Fitting an antibody to a BRCT domain, step by step

The target, a BRCT domain-containing protein from Bacillaceae: MKENHSIAGKNFVITGRLSKTRREVASEIIANGGNMMGAVTAKTDYLIIGQRFGNTKTSAAFRHGTYTITEDELYKMIEKEY
The starting binder, an antibody Fv with heavy chain H: and light chain L:, numbered sequentially along each chain: VH: QVQLQESGPGLVAPSQSLSITCTVSGFSLTSAEINWVRQPPGKGLEWLGMILRDGSTYYNSALKSRLSISKDNSKSQVFLKMNSLHTDDTARYYCARARSQTMLYWGQGTTVTVSS VL: DIVLTQSPASLSASVGETVTITCRASGNVIYRLAWYQQKQGKSPQLLVYYIKNLLDGVPSRFSGSGSGTQYSLKINSLQPDDFGSYYCQHFRGPYTFGGGTKLEIK

Predicted complex (target, then binder):
Amino acid sequence: MKENHSIAGKNFVITGRLSKTRREVASEIIANGGNMMGAVTAKTDYLIIGQRFGNTKTSAAFRHGTYTITEDELYKMIEKEY
Amino acid sequence: QVQLQESGPGLVAPSQSLSITCTVSGFSLTSAEINWVRQPPGKGLEWLGMILRDGSTYYNSALKSRLSISKDNSKSQVFLKMNSLHTDDTARYYCARARSQTMLYWGQGTTVTVSS
Amino acid sequence: DIVLTQSPASLSASVGETVTITCRASGNVIYRLAWYQQKQGKSPQLLVYYIKNLLDGVPSRFSGSGSGTQYSLKINSLQPDDFGSYYCQHFRGPYTFGGGTKLEIK
């Protein structure tokens, strides 16, 4: 269930373990015009949730109503940017 | 204060259509995702469908051919329509607002009985 | 569609006991699993979101866990206020609820 989403100009935070390294994922986001943040704030557009995630970023995302996505969903967003 | 309230017909005959209105307050429908859930007497919860902020809709696969969800943002109302009712459609019908894709705020629900 | 199978369907336990309700998914829900409590005659209430995050105000004796296709809700030191029905729900693809678990206090 998702609306249309784009990467350019959007702020991303990662929590948990992804199938690729955080550096690899961050590089893909930056290459598509997105920005990486270290913490979820009101300015965060997307929280990417991986395995074994902690509660700090997910509770902040819930409080701010931040949109959450999987790694796979991120890559679908990236594919559409191409 | 986030509030949702369902209003429906109470009693409906089989083969007719059901229309339920969810009236919301304390938030704008342009910034919210609304879900519909029903519960037959003594049974579990069944998700019916949702309407997203942009008006896109998604439905329970088993019920999709009979369901329609729409909204009027200016009236703060979300509408559920179900066609071709049977007695199995007797249930309490809820609308609920999601926060981060979970149903945080629920209405009280309205009971619909499908009977001759 | 991902199907959720809850067990047990009903459970009786005494105050002070620890109980565990399970939810098995037919596919990986990743992080998209929530738990709801429903007391008799009331609307469902969110307890746990994202597998393990407790909603503010939910007692810490509740805990959620799991990964992949296997999930659990655990209630330590069961209190009289905890009886009712519990539902897991996923939100990966079309949403579905588990069949529910009715928790009765002996």

BRCT domains are best known from proteins that handle DNA damage. The structures here are computed, and every reported effect rests on how a structure prediction model scores the interface, not on a measurement.

The modelled site has three parts. At one end is the target's N-terminal tail, where H:Trp47, H:Met50, H:Tyr58 and L:Tyr95 rest on Met1 and H:Arg53 forms a salt bridge with Glu3. In the middle, Phe62 lies on a helix beneath H:Arg99, H:Ser100 and H:Leu104, with light-chain help. At the other end, L:Tyr31 and L:Arg32 meet the strand around Thr68, Arg32 also pairing with Glu73, while the second light-chain loop covers Phe53 and Thr58. Each step below is tried on the running best, the best design so far.

Problem: Should I expect H:L104M + L:R32D, in the third heavy loop and first light loop, to leave binding to the target intact, or change it?
Solution: Change it, for the worse, by prediction; the starting design stays. Leu104 rests on Phe62, and Arg32 holds Glu73 and the backbone of Thr68. The variant's pose is too uncertain to read new contacts. Asp32 would put a negative charge near negative Glu73, a likely problem, but the edits aren't separated.

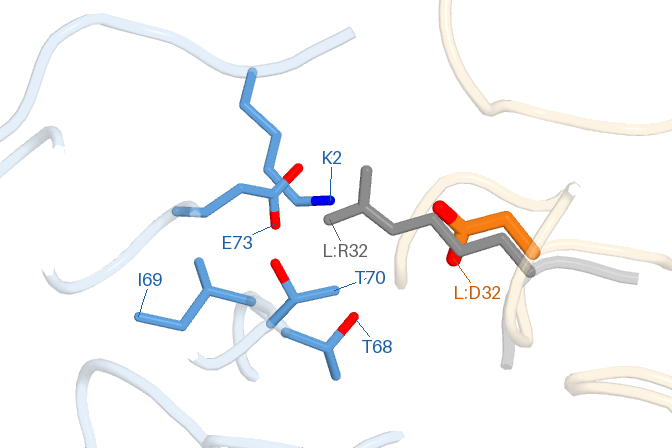
Close-up of L:R32D near target Thr68 and Glu73, with the old side chain gray, the new one orange and the target blue. The close-ups each come from a single predicted structure, whose polar contacts are dashed; the text counts only contacts that most of the models share.

Problem: How is the thermodynamic favourability of binding affected by H:E33Y + H:T102I, in the first and third heavy loops?
Solution: It is predicted to go up, and the pair becomes the running best. Glu33 only grazes Tyr67 and Thr102 only grazes Phe62. Tyr33 hydrogen-bonds to Glu3 and lies against Glu3 and Tyr67; Ile102 settles on Phe62. Plausibly, swapping an acid near Glu3 for a neutral aromatic helps, though the gain belongs to the pair.

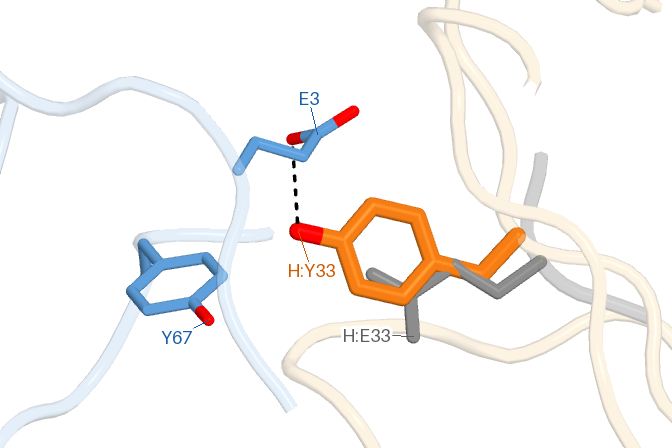
Close-up of H:E33Y with target Glu3 and Tyr67.

Problem: Hypothetically, would H:R53K + L:R32F, in the second heavy loop and first light loop, make this binder worse at binding the target or better?
Solution: Much worse, the model predicts, so the running best stands. Arg53 gives up its salt bridge and backbone hydrogen bond to Glu3, and Lys53 makes no lasting contact. Phe32 touches Thr68, Ile69 and Thr70 but cannot replace the charge pairing with Glu73. The whole pose shifts, so blame can't be divided.

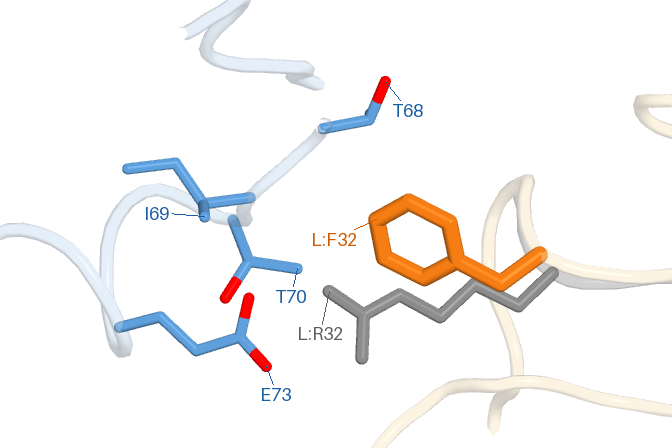
Close-up of L:R32F with target Thr68, Ile69, Thr70 and Glu73.

Problem: What does H:S100R, in the third heavy loop, do to affinity for the target?
Solution: It lowers predicted affinity, and the edit is dropped. Ser100's side chain hydrogen-bonds to the backbone of Ala61 and Thr66 and touches Phe62. Arg100 reaches the backbone of Gly65 instead and leans on Gly65, Thr66 and Tyr67, while H:Tyr33 loses its contacts with Glu3 and Tyr67. A small side chain probably suits this spot better than a long charged one.

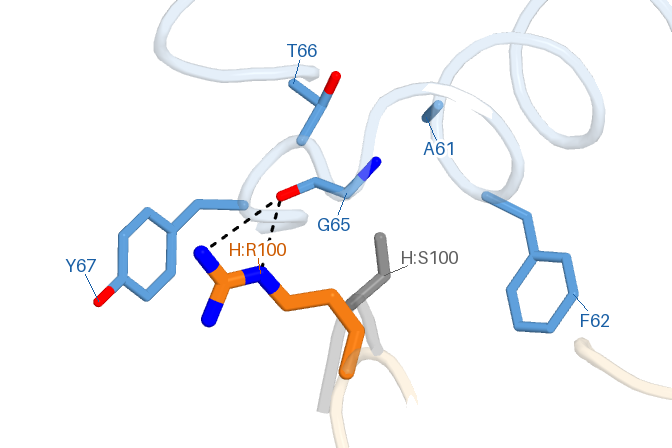
Close-up of H:S100R with target Ala61, Phe62, Gly65, Thr66 and Tyr67.

Problem: Is L:Y31N, in the first light loop, harmful or helpful?
Solution: Harmful, apparently, and by a large predicted margin; the running best keeps Tyr31. That tyrosine touches Ile49, Phe53, Thr68 and Thr70 and hydrogen-bonds to Thr68. The variant has no trustworthy pose, but asparagine lacks the aromatic ring behind much of that contact, a likely reason for the drop.

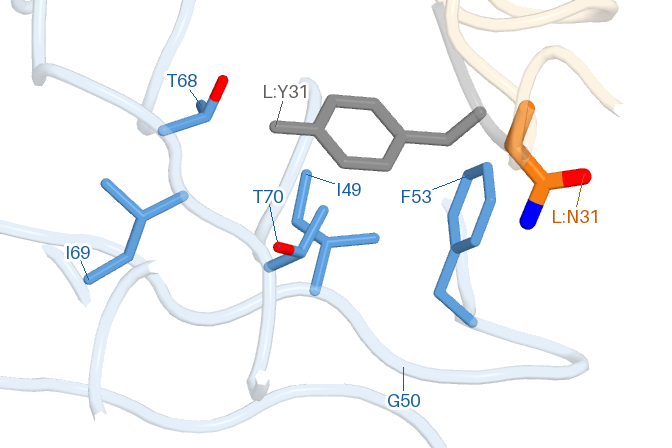
Close-up of L:Y31N, laid onto the earlier design's pose, with target Ile49, Phe53, Thr68 and Thr70.

Problem: How would L:G93N + L:P94L, in the third light loop, change the binder's engagement with the target?
Solution: It is predicted to strengthen engagement, and both edits are carried forward. Gly93 and Pro94 hardly meet Met1. Asn93 hydrogen-bonds to the Met1 backbone through both its own backbone and its side chain, and Leu94 rests on Met1. Polar groups for the backbone and a greasy one for the methionine make a sensible match, one that seems to outweigh some lost contacts at Met1 and Glu3 in the heavy chain.

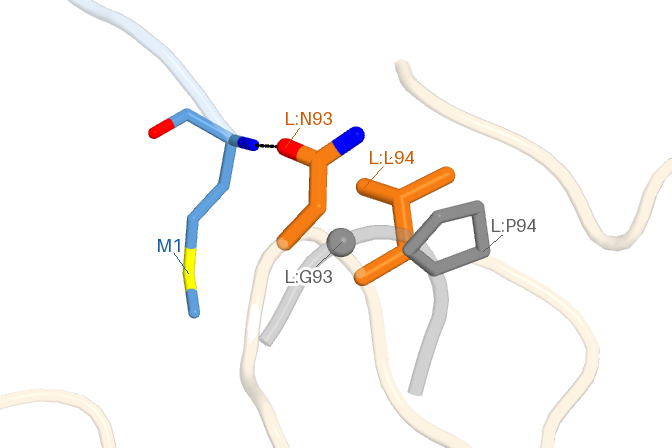
Close-up of L:G93N and L:P94L with target Met1.

Problem: Should I expect H:S100A + L:Y50W, in the third heavy loop and second light loop, to leave binding intact, or change it?
Solution: Change it, for the worse, in the model's view; neither edit is kept. Ala100 has no hydroxyl, so the hydrogen bonds to Ala61 and Thr66 go, leaving contact with Gly65. Trp50 gives up Phe53 but touches Thr58, Ala61, Phe62 and Thr68. The lost hydrogen bonds are a plausible cause, but the larger tryptophan may share it.

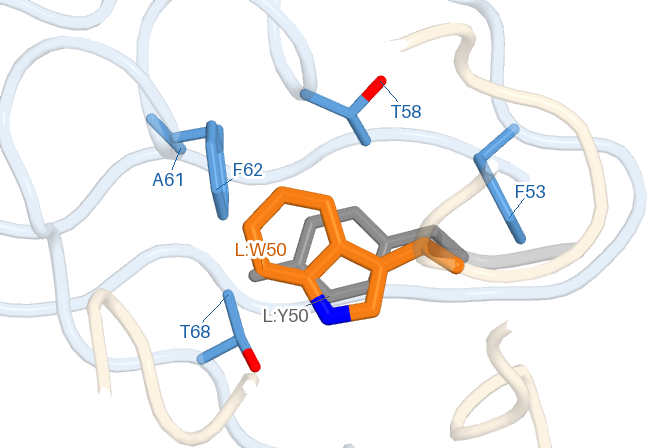
Close-up of L:Y50W with target Phe53, Thr58, Ala61, Phe62 and Thr68.

Problem: How is the favourability of binding affected by L:Y31S, in the first light loop?
Solution: It is predicted to go down, so Tyr31 remains. Ser31 touches only Phe53, giving up the hydrogen bonds to Thr68 and Ile69 and the contacts along the strand. L:Tyr50 moves in on Ile49 and Thr68, apparently without making up the difference. Serine has a hydroxyl too, so the missing ring and reach are the likelier loss.

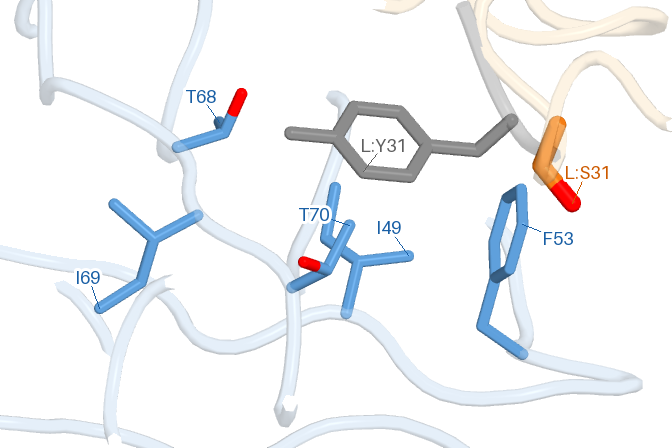
Close-up of L:Y31S with target Ile49, Phe53, Thr68, Ile69 and Thr70.

Problem: Hypothetically, would H:Y33G + H:S100G, in the first and third heavy loops, make this binder worse or better?
Solution: Worse, according to the prediction, and the running best is unchanged. Tyr33 had held Glu3 and Tyr67; Gly33 holds neither. Gly100 loses Ser100's hydrogen bonds and its contact with Phe62, merely brushing Gly65. Glycine has no side chain to offer, which probably hurts at both positions, in unknown shares.

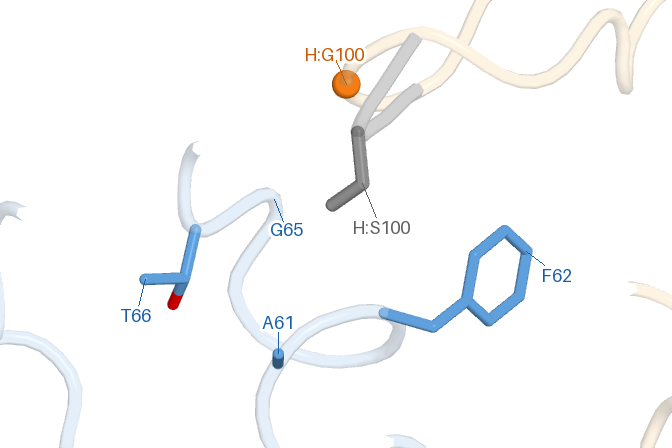
Close-up of H:S100G with target Ala61, Phe62, Gly65 and Thr66.

Problem: What does H:Q101Y, in the third heavy loop, do to affinity for the target?
Solution: It leaves predicted affinity about the same, and Gln101 stays. Tyr101 keeps the contacts with Met1 and Tyr67 but loses glutamine's hydrogen bonds to Thr68. H:Ser100 also switches its hydrogen bond from Ala61 to Gly65 and leaves Phe62. The contacts alone would suggest a loss, so they don't explain the tie.

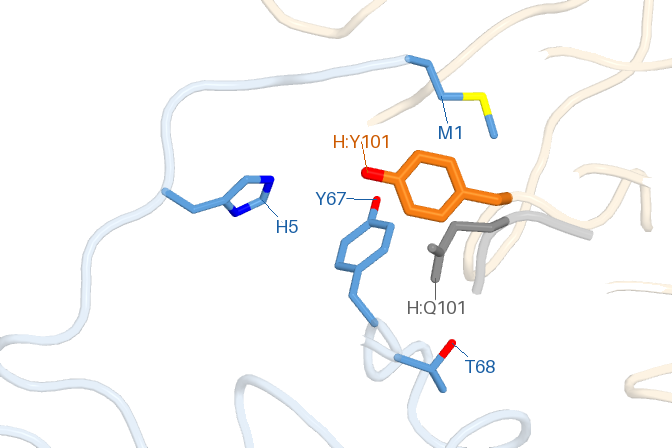
Close-up of H:Q101Y with target Met1, Tyr67 and Thr68.

Problem: Is H:S100G + L:Y50R, in the third heavy loop and second light loop, harmful or helpful?
Solution: Harmful, apparently, with a large predicted drop; the running best stands. Ser100 brings its hydrogen bonds to Ala61 and Thr66, and Tyr50 lies on Phe53, Thr58 and Thr68. The variant's pose is unreliable, so its contacts can't be read. A charged arginine is a doubtful stand-in for an aromatic ring beside Phe53, but the pair can't be untangled.

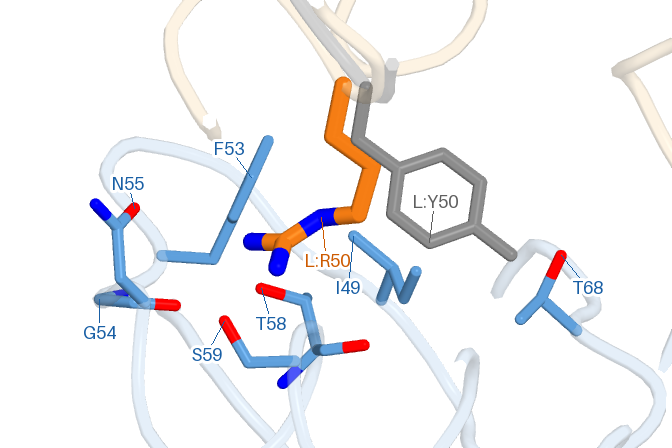
Close-up of L:Y50R, laid onto the earlier design's pose, with target Phe53, Thr58 and Thr68.

Problem: How would L:L33F, in the first light loop, change the binder's engagement with the target?
Solution: It is predicted to strengthen engagement, and Phe33 joins the running best. Neither Leu33 nor Phe33 has a lasting contact with the target, so the interface doesn't explain the gain. Any benefit is presumably indirect, through the binder's own packing.

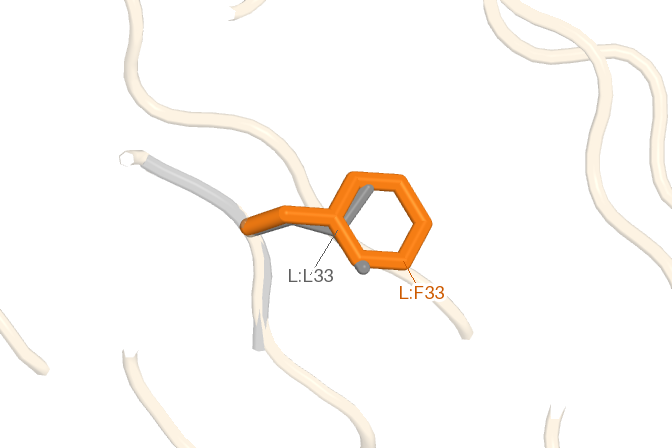
Close-up of L:L33F, with no target residue close enough to be drawn.

Problem: Should I expect H:Y58F + H:I102L, in the second and third heavy loops, to leave binding intact, or change it?
Solution: Change it, much for the worse, on the model's reckoning; both edits are discarded. Leu102 still rests on Phe62, as Ile102 did. Phe58 still touches Lys2 but, without a hydroxyl, loses the hydrogen bond to its backbone. That loss is the clearest visible difference, though the pair was never split.

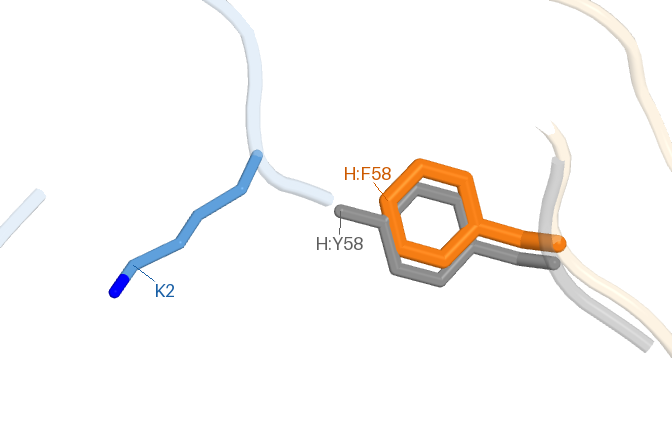
Close-up of H:Y58F with target Lys2.

Problem: How is the favourability of binding affected by L:Y31N, now tried on the newer running best?
Solution: It is again predicted to go down sharply, and Tyr31 stays. This time the pose can be read: Asn31 touches Phe53 and hydrogen-bonds to the Gly50 backbone, but loses Ile49, Thr68 and Ile69. L:Tyr50 picks up Ile49 and Thr68, evidently too little. Again, a small polar side chain seems a poor substitute for the aromatic one.

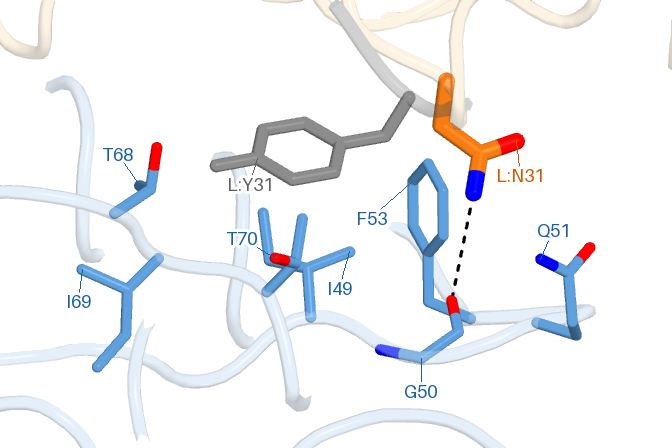
Close-up of L:Y31N with target Ile49, Gly50, Phe53, Thr68 and Ile69.

Problem: Hypothetically, would L:R32N + L:Y49N, in the first light loop and the neighbouring framework, make this binder worse or better?
Solution: Far worse, the model predicts, so neither is adopted. Asn49 still touches Phe62, as Tyr49 did. Asn32 loses both the salt bridge with Glu73 and the hydrogen bond to the Thr68 backbone, perhaps because it is too short to reach. Losing the ring at 49 may matter too.

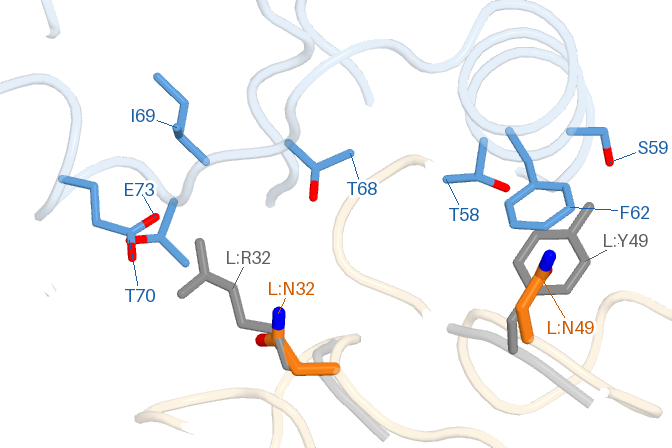
Close-up of L:R32N and L:Y49N with target Phe62, Thr68 and Glu73.

Problem: What does H:R53K + H:S100T, in the second and third heavy loops, do to affinity for the target?
Solution: It lowers predicted affinity, and the running best holds. Lys53 again fails to hold Glu3, despite keeping the positive charge. Thr100 has a hydroxyl, yet loses the hydrogen bonds to Ala61 and Thr66 and sits on Gly65 and Thr66 instead; its extra bulk may be the reason. The shares are unknown.

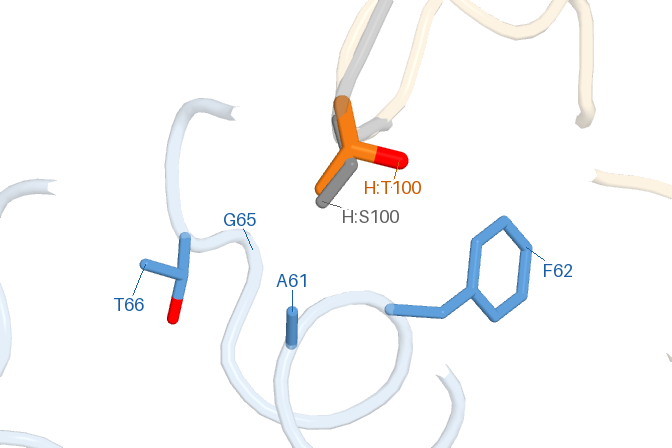
Close-up of H:S100T with target Ala61, Phe62, Gly65 and Thr66.

Problem: Is L:R32Q, in the first light loop, harmful or helpful?
Solution: Helpful, apparently, and Gln32 enters the running best on this prediction. Arg32's salt bridge with Glu73 and hydrogen bond to the Thr68 backbone give way to a single hydrogen bond from Gln32 to Glu73. Elsewhere, H:Asp54 regains contact with Glu3 and H:Gln101 touches Thr68. A neutral side chain that still reaches Glu73 seems sufficient, but the contacts don't fully explain why it is better.

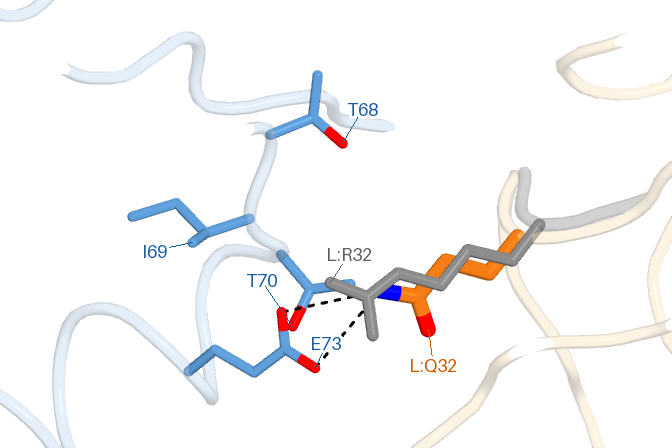
Close-up of L:R32Q with target Thr68 and Glu73.

Problem: How would H:R53N + L:Y95N, in the second heavy loop and third light loop, change the binder's engagement with the target?
Solution: It is predicted to weaken engagement greatly, and the running best is kept. Asn53 only brushes Glu3, without arginine's salt bridge, and Asn95 loses Tyr95's contact with Met1. An uncharged residue can't form that salt bridge, a likely part of the drop, though the tyrosine's loss is mixed in.

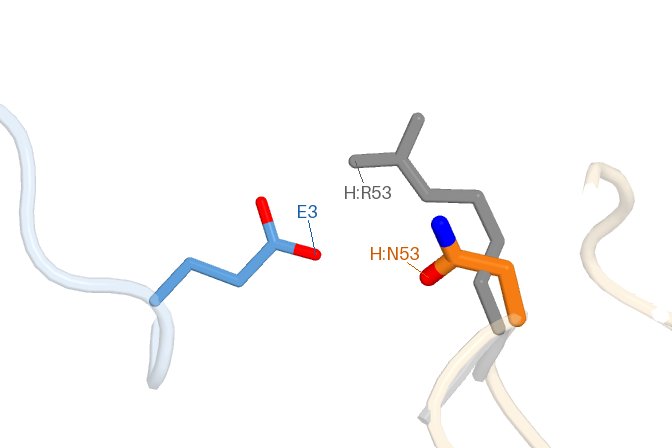
Close-up of H:R53N, the old binder laid onto the new pose, with target Glu3.

The overall best carries H:E33Y + H:T102I + L:G93N + L:P94L + L:L33F + L:R32Q, and is predicted to be far better than the start: VH: QVQLQESGPGLVAPSQSLSITCTVSGFSLTSAYINWVRQPPGKGLEWLGMILRDGSTYYNSALKSRLSISKDNSKSQVFLKMNSLHTDDTARYYCARARSQIMLYWGQGTTVTVSS VL: DIVLTQSPASLSASVGETVTITCRASGNVIYQFAWYQQKQGKSPQLLVYYIKNLLDGVPSRFSGSGSGTQYSLKINSLQPDDFGSYYCQHFRNLYTFGGGTKLEIK

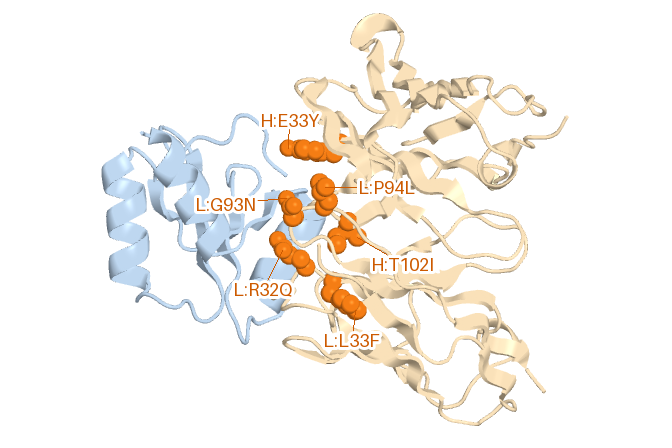
The whole final complex, target pale blue and binder pale orange, with the side chains that differ from the start as orange spheres.

What does this target want from a binder? The predictions favor anchoring both ends of the site and fitting the middle closely.

At the tail, they favor arginine at H:53 for Glu3; lysine and asparagine both lost that grip, though always alongside another edit. Tyrosine at H:33 and H:58 adds hydrogen bonds to Glu3 and the Lys2 backbone, and Asn93, Leu94 and Tyr95 on the light chain cover Met1.

Around Phe62, they favor greasy side chains such as H:Ile102 and H:Leu104, with small serine at H:100. Arginine there did worse on its own; alanine, glycine and threonine did worse only in pairs. H:101 tolerates glutamine or tyrosine.

At the strand, keep L:Tyr31, the best-supported lesson: asparagine and serine each failed alone. At L:32, favor glutamine, which reaches Glu73; aspartate, phenylalanine and asparagine all fell in pairs. Keep tyrosine at L:50, with the same caution about pairs. Phenylalanine at L:33 is a reminder that a useful edit need not touch the target.